Nanobody design against an Allokutzneria albata anti-anti-sigma factor

The starting design is a 122-residue nanobody that sits across a largely helical face of the anti-anti-sigma factor from Allokutzneria albata, using all three CDR loops and part of its framework. All structures here are computed, and each mutation's effect is predicted rather than measured.

Target: MIRLPLSGVLNMASAPEVLRRVHRAVASAPRGTCVVLDLDDVVLLAAAGLTTLVAARQFGRAVGVPVRFVCTQPRLVKLIRQCGLEDELPVHHDAPTAVRGLPPAPRSPQ

Starting design: QVQLVESGGGVVQAGGSLRLSCAASGSLDGSTVDAWYRQAPGNVRRLVAAIFREDGNTNYEDSVRGRFTISRDNAENTVSLQMNSLKPEDTAIYYCNVLELDLERFGLDTSWGQGTQVTVSS

Computed backbone of the complex, before any changes:
């Protein structure tokens, strides 16, 4: 896996550099490797940041390099859900789970 | 926007070769990738090969690796797929695709060709 730790504020100002990092990682990914965006150090995820993460995942899928997400911050996970982006931005608890690509398992009650 | 014109499809016996070409019009900013997808009857469209314009890196579906070669001619603004050692399982409609990460809109822009049929007979 290629792990990309993101930090600070993800907004219009930071989005281009995030996309450049994703492009480079995806373009250089060895066969059978995924790219994992680690959101655990992200302080604020603005609307442009959400758009950026969606675009990153769509790009990886289109060129055959999975882009996955890790986040343990309940606030950011809740934000993604409230924005209706659970299906576009499946967020995993840890890197091993993200690499396997298992959907986040719902807990009871289901 | 980007217009894509595919050519080179047809019917060939197993073990044969075909070369697909895709001519693109227009230009794109940012990170541009040329790709070929294919769709066999009753299946979803799947990536076959991709080439990153800026550094020439490539990615291939496992079933075609070593048999197919994607390449780009910058002077002619064309992308090609050389298909060798063709198998009946390679029978599909092949689609040219151009995609870009738009750094101003923070989105993925995609353009598709109309598709060209490749049929590999036993």
């Amino acid at each position: 896996m290629i792990r990309l730790p993101l930090s600070g504020v993800l907004n219009m100002a930071s989005a281009p550099e995030v996309l450049r990092r994703v492009h480079r990682a995806v373009a250089s990914a060895p066969r059978g490797t995924c790219v994992v965006l680690d959101l655990d150090d992200v302080v604020l995820l603005a609307a442009a940041g959400l758009t950026t993460l969606v675009a990153a995942r769509q790009f990886g899928r289109a060129v055959g390099v999975p882009v996955r997400f890790v986040c343990t911050q309940p606030r950011l996970v809740k934000l993604i859900r409230q924005c209706g982006l659970e299906d576009e931005l499946p967020v995993h608890h840890d890197a091993p789970t993200a690499v396997r690509g298992l959907p986040p398992a719902p807990r009871s009650p289901q | 926007q980007v217009q894509l014109v595919e050519s080179g499809g047809g019917v060939v016996q197993a073990g044969g070769s075909l070369r697909l070409s895709c001519a693109a019009s227009g230009s794109l900013d940012g990170s541009t990738v040329d790709a070929w997808y294919r769709q066999a009857p009753g299946n979803v469209r799947r990536l076959v090969a991709a080439i990153f314009r800026e550094d020439g890196n490539t990615n291939y579906e496992d079933s075609v690796r070593g048999r197919f070669t994607i390449s780009r001619d910058n002077a002619e603004n064309t992308v090609s797929l050389q298909m060798n050692s063709l198998k009946p399982e390679d029978t599909a409609i092949y689609y040219c695709n151009v995609l870009e990460l738009d750094l101003e809109r923070f989105g993925l822009d995609t353009s598709w060709g109309q598709g060209t049929q490749v049929t590999v007979s036993s």

Numbering is sequential along each chain and follows no antibody scheme. The binder's Val33, Leu47, Phe52, Leu101 and Leu108 gather around a hydrophobic patch at target Phe59 and Val63, while CDR3 Leu103 and Phe106 reach target Leu19. Binder Tyr37, Asn57 and Asn59 hydrogen-bond to the target's backbone, and framework Asp62 forms a salt bridge with target Arg31. Each variant is made from the best design so far, the incumbent, and compared with it.

Swapped into the starting design, Asn57→Ser is predicted to impair binding severely. This CDR2 asparagine hydrogen-bonds to the backbone of target Ala27. Serine may be too short to reach, though the variant has no reliable pose in which to check.

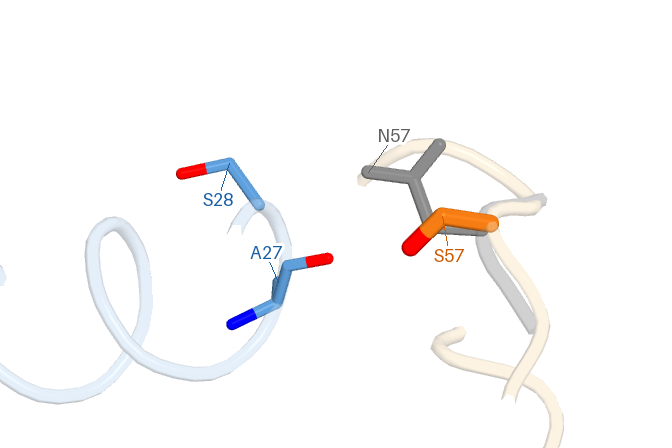
Asn57→Ser laid onto the earlier pose, with the old side chain gray, the new one orange and target Ala27 and Ser28 blue. Dashes in these pictures mark polar contacts in a single prediction; the text follows the consensus of the predictions, so the two can differ.

Phe52→Ser is expected to make a far worse binder. The CDR2 ring lies against target Val26, Ala27, Phe59 and Val63, bridging two helices. A small polar serine probably leaves that surface uncovered, and the binder can no longer be placed with confidence.

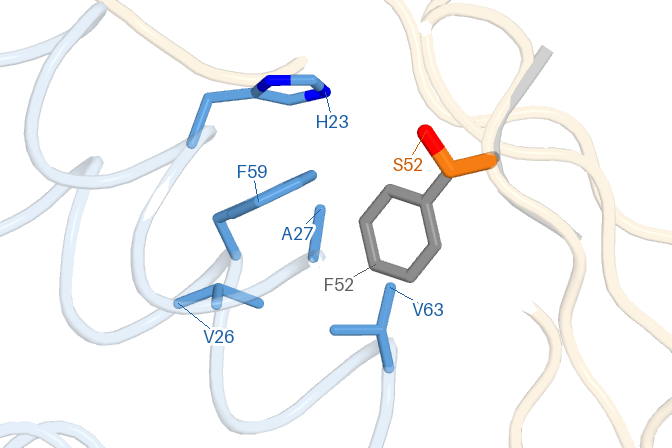
Phe52→Ser laid onto the earlier pose, near target Val26, Ala27, Phe59 and Val63.

In the Leu101→Met variant, predicted binding is weaker than in the incumbent. The CDR3 leucine contacts target His23, Ala55 and Phe59, whereas methionine meets Leu19 and Phe59. Binder Asp62 also loses its salt bridge, and binder Phe106 loses target Ala48. The branched leucine may fit here better than a flexible, unbranched chain.

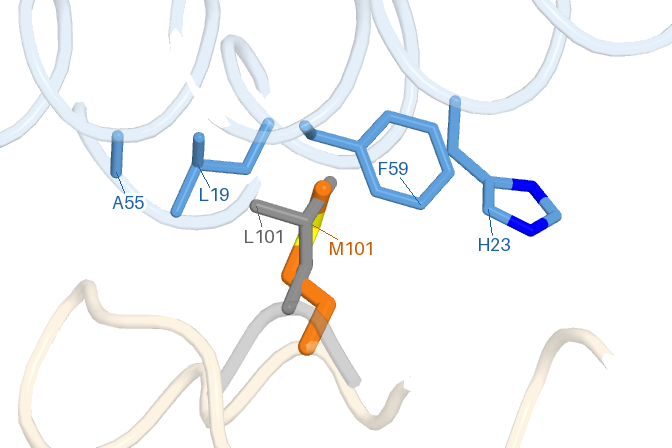
Leu101→Met with target Leu19, His23, Ala55 and Phe59.

Modelling Phe52→Trp suggests much poorer binding. No dependable arrangement replaces the phenylalanine's packing between the target helices. Since serine also fares badly, the site seems to need a hydrophobic group of a particular size, which the larger indole may exceed.

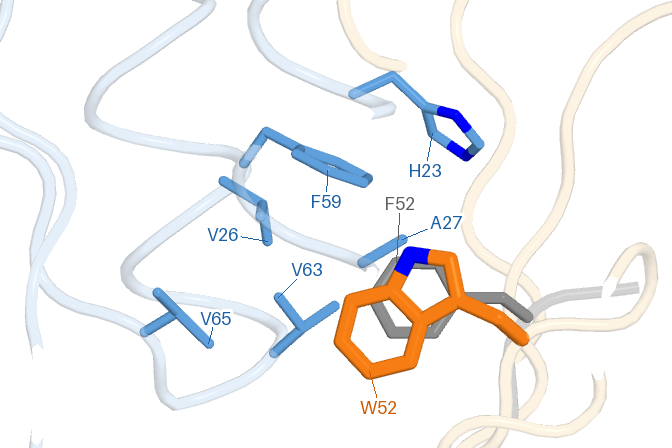
Phe52→Trp with target His23, Val26, Ala27, Phe59, Val63 and Val65.

Introduced into the incumbent, Leu99→Tyr sharply reduces predicted binding. This CDR3 leucine only grazes target Ala62 and Val63, and the variant's placement is uncertain. A position with little contact may still lack room for a bulky ring.

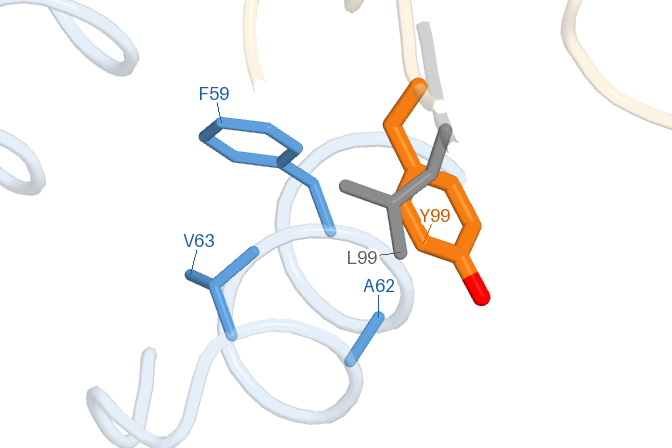
Leu99→Tyr with target Phe59, Ala62 and Val63.

Ala50→Gly with Arg105→Asn is predicted to give a far worse binder. CDR2 Ala50 brushes target Val63, and CDR3 Arg105 brushes target Thr51. These faint contacts do not explain the drop, and the variant offers no trustworthy pose. Neither mutation can be blamed alone.

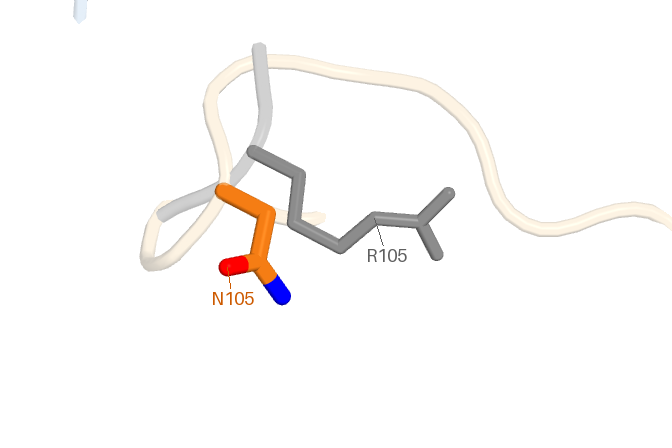
Arg105→Asn, with no target residue close enough to be drawn.

In the Asn57→Phe variant, modelled binding is much weaker than in the incumbent. A phenyl ring cannot replace the amide's hydrogen bond to target Ala27, and no convincing pose emerges. Its bulk may also be hard to accommodate at the end of the target helix.

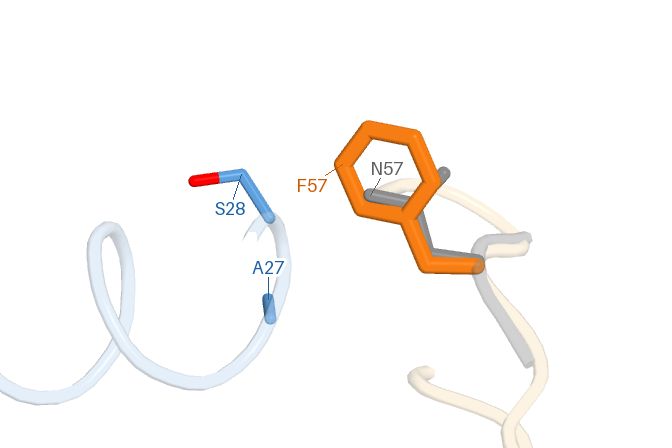
Asn57→Phe laid onto the earlier pose, near target Ala27 and Ser28.

Modelling Ser31→Ala together with Phe52→Ser suggests far poorer binding. CDR1 Ser31 rests on target His23 in the incumbent, but the variant's contacts cannot be read reliably. Losing the CDR2 ring is already damaging alone, so this says little about the alanine except that it brings no rescue.

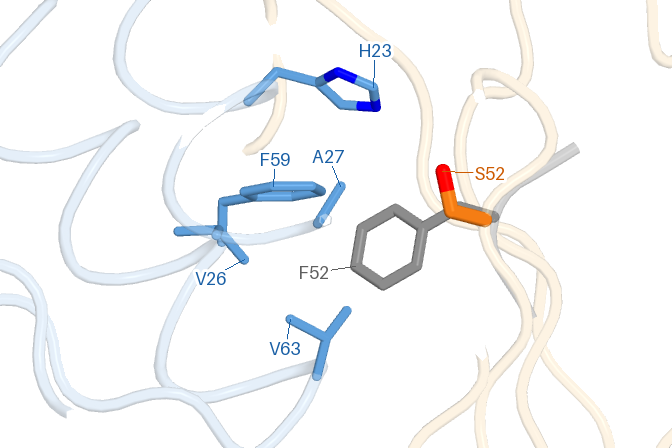
Phe52→Ser from the double variant, laid onto the earlier pose near target His23, Val26, Ala27, Phe59 and Val63.

Placed in the incumbent together, Leu101→Asp and Arg105→Ser greatly impair predicted binding. The leucine's packing on target His23, Ala55 and Phe59 and the arginine's light touch on Thr51 give way to an uncertain pose. Burying a carboxylate against a mostly nonpolar surface is a plausible cost, although the two mutations are not separated.

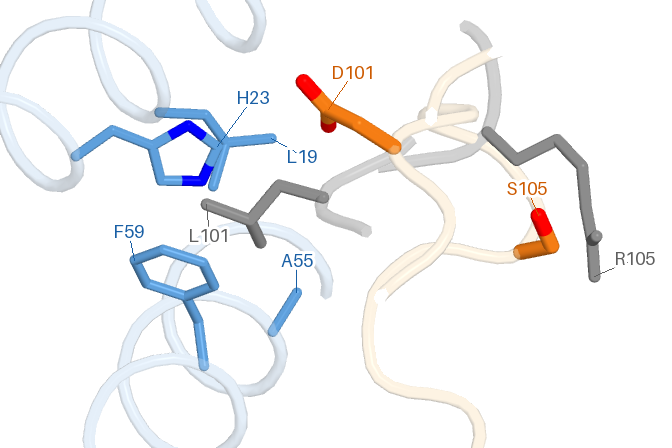
Leu101→Asp and Arg105→Ser with target Leu19, His23, Ala55 and Phe59.

Gly107→Arg is expected to make a better binder, and it is carried forward. Both residues only skim target Ala55, so direct contact does not explain the gain. Binder Leu99 now packs against target Ala62, perhaps because replacing a flexible glycine changes how CDR3 settles.

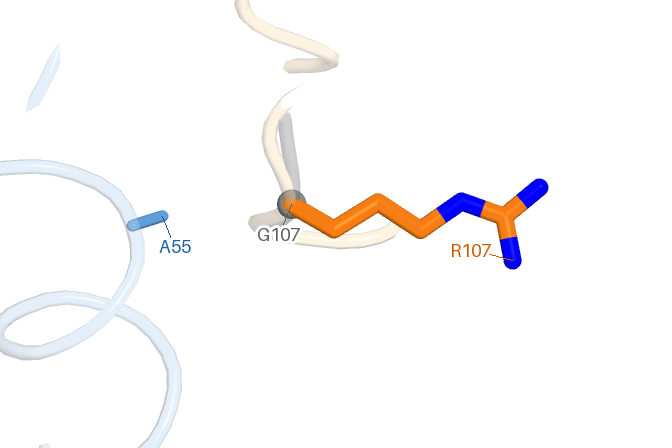
Gly107→Arg with target Ala55.

In the Phe106→Pro variant, predicted binding is stronger, making it the new incumbent. Phenylalanine spreads over target Met12, Ala15, Pro16, Leu19 and Ala48. Proline keeps Ala15 and picks up Thr51 and Thr52, while binder Leu103 gains target Pro16. The compact, rigid ring may help shape CDR3 to the helices, even though it covers less surface itself.

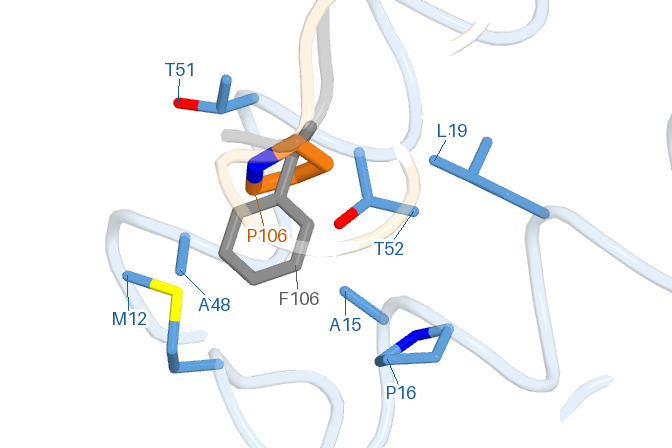
Phe106→Pro with target Met12, Ala15, Pro16, Leu19, Ala48, Thr51 and Thr52.

Modelling Phe52→Ser in this incumbent again suggests much poorer binding. Here the ring contacts target His23 as well as Val26, Ala27, Phe59 and Val63, and without it the pose is unreliable. The CDR3 gains apparently cannot make up for this anchor.

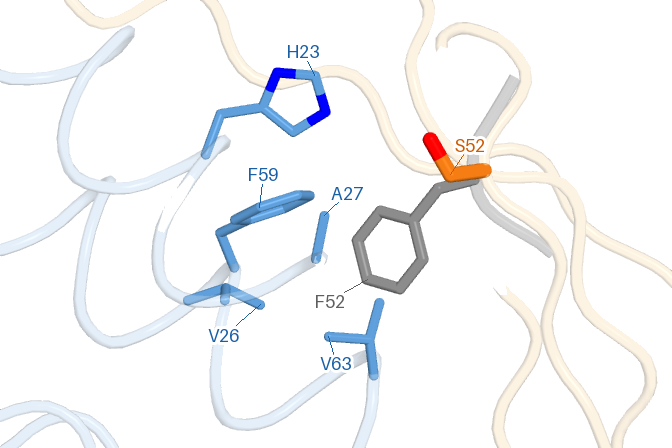
Phe52→Ser laid onto the earlier pose, beside target His23, Val26, Ala27, Phe59 and Val63.

Swapped into the incumbent, Thr32→Asn leaves predicted binding about the same and is not kept. The CDR1 threonine touches target His23 and Phe59, while asparagine retains only His23. Binder Leu101 gains contact with target Ala55, which may offset the loss.

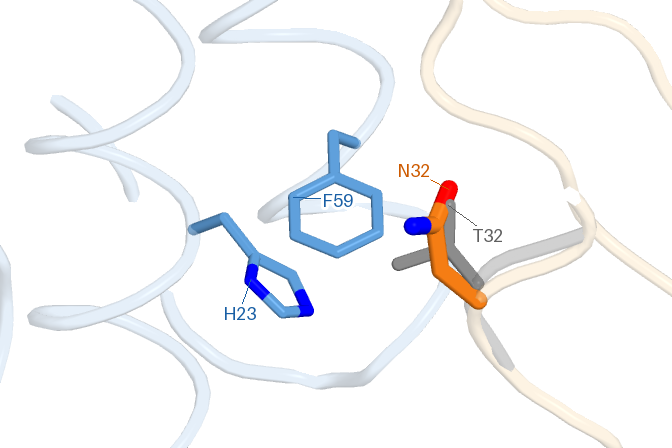
Thr32→Asn with target His23 and Phe59.

Leu99→Ile with Thr110→Gln is predicted to give a better binder, and both CDR3 mutations are carried forward. Isoleucine keeps target Ala62 and adds Phe59. Glutamine lightly touches target Ala62, where threonine has no consistent contact, and binder Asn57 gains packing against target Ala27. A closer fit of isoleucine to the hydrophobic patch is plausible, but neither mutation is tested alone.

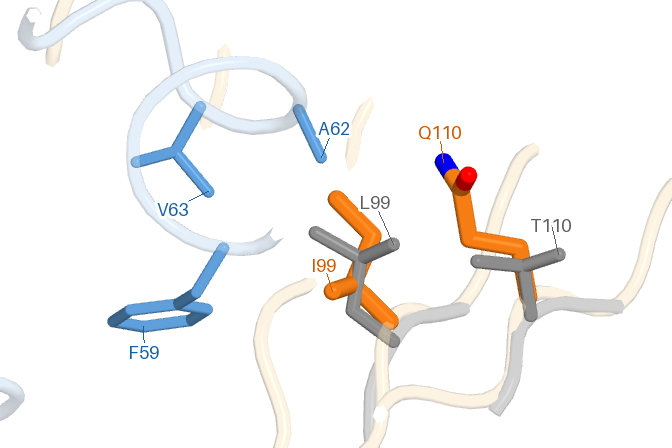
Leu99→Ile and Thr110→Gln with target Phe59, Ala62 and Val63.

In the Asp55→Leu variant, computed binding is about as strong as in the incumbent, which stays. Either side chain only grazes target Ala27, and binder Glu54 loses its contact with target His23. This CDR2 position seems too peripheral for charge or hydrophobicity to matter much.

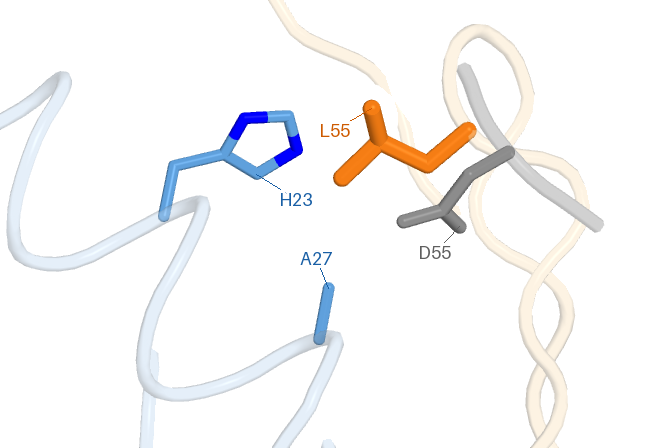
Asp55→Leu with target His23 and Ala27.

Modelling Asn57→Gln suggests essentially unchanged binding, so asparagine remains. Glutamine still lies against target Ala27 but lacks the backbone hydrogen bond. Loss of that bond alone is therefore unlikely to explain the serine and phenylalanine results, and a medium-sized polar side chain may be what counts.

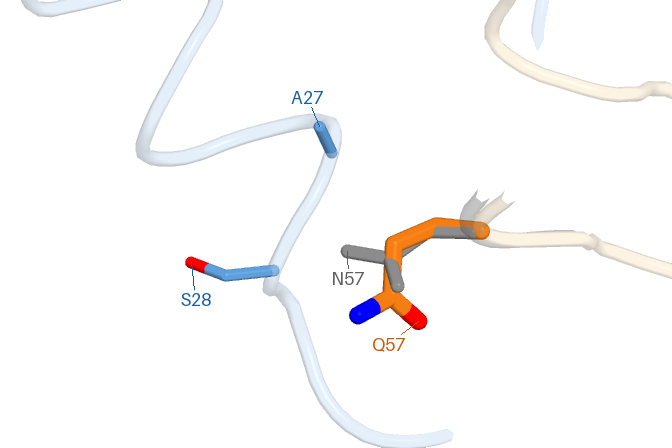
Asn57→Gln with target Ala27 and Ser28.

Introduced together, Phe52→Ser and Pro106→Tyr severely impair predicted binding, and the incumbent stands. They remove the ring that bridges the target helices and the proline that now meets target Ala15, Leu19, Thr51 and Thr52, leaving no credible pose. The serine could account for the whole drop, so the tyrosine's effect is unknown.

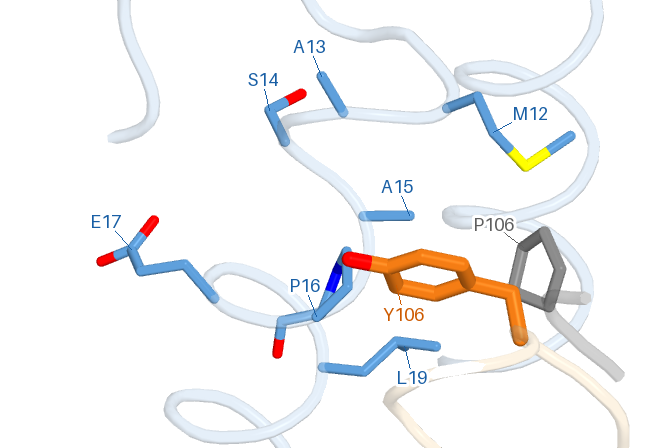
Pro106→Tyr laid onto the earlier pose, near target Met12, Ala15, Pro16 and Leu19.

The best design overall carries Leu99→Ile, Phe106→Pro, Gly107→Arg and Thr110→Gln, all in CDR3. It is predicted to bind far better than the starting design, and its interface is modelled with confidence.

Final design: QVQLVESGGGVVQAGGSLRLSCAASGSLDGSTVDAWYRQAPGNVRRLVAAIFREDGNTNYEDSVRGRFTISRDNAENTVSLQMNSLKPEDTAIYYCNVIELDLERPRLDQSWGQGTQVTVSS

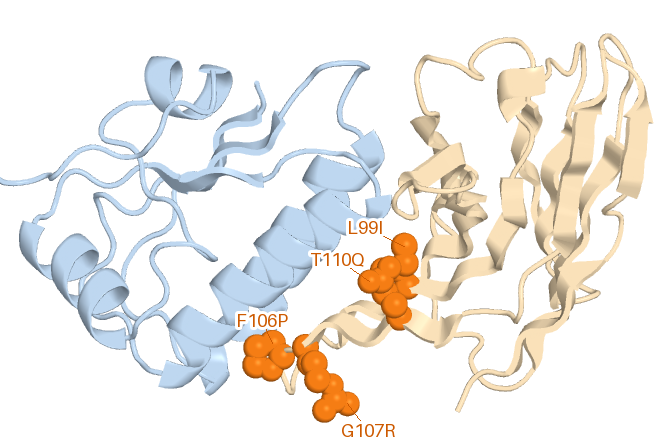
The final complex, with the target pale blue, the binder pale orange and side chains that differ from the start as orange spheres.

The predictions favor a binder that covers target Phe59 and Val63 with closely fitting hydrophobic side chains: phenylalanine at binder position 52, supported by Val33, Leu47, Ile99, Leu101 and Leu108. Toward target Leu19, they favor a CDR3 with Leu103 and a compact proline at 106, followed by arginine rather than glycine. Around this core, the best design keeps backbone hydrogen bonds from its Tyr37 and Asn59, an amide side chain at 57, and the salt bridge from Asp62 to target Arg31.

Binder positions 32 and 55 tolerate the replacements tried. The changes to avoid, on these predictions, are serine or tryptophan at 52, serine or phenylalanine at 57, tyrosine at 99, and methionine or probably a negative charge at 101, along with the pairing of Gly50 and Asn105.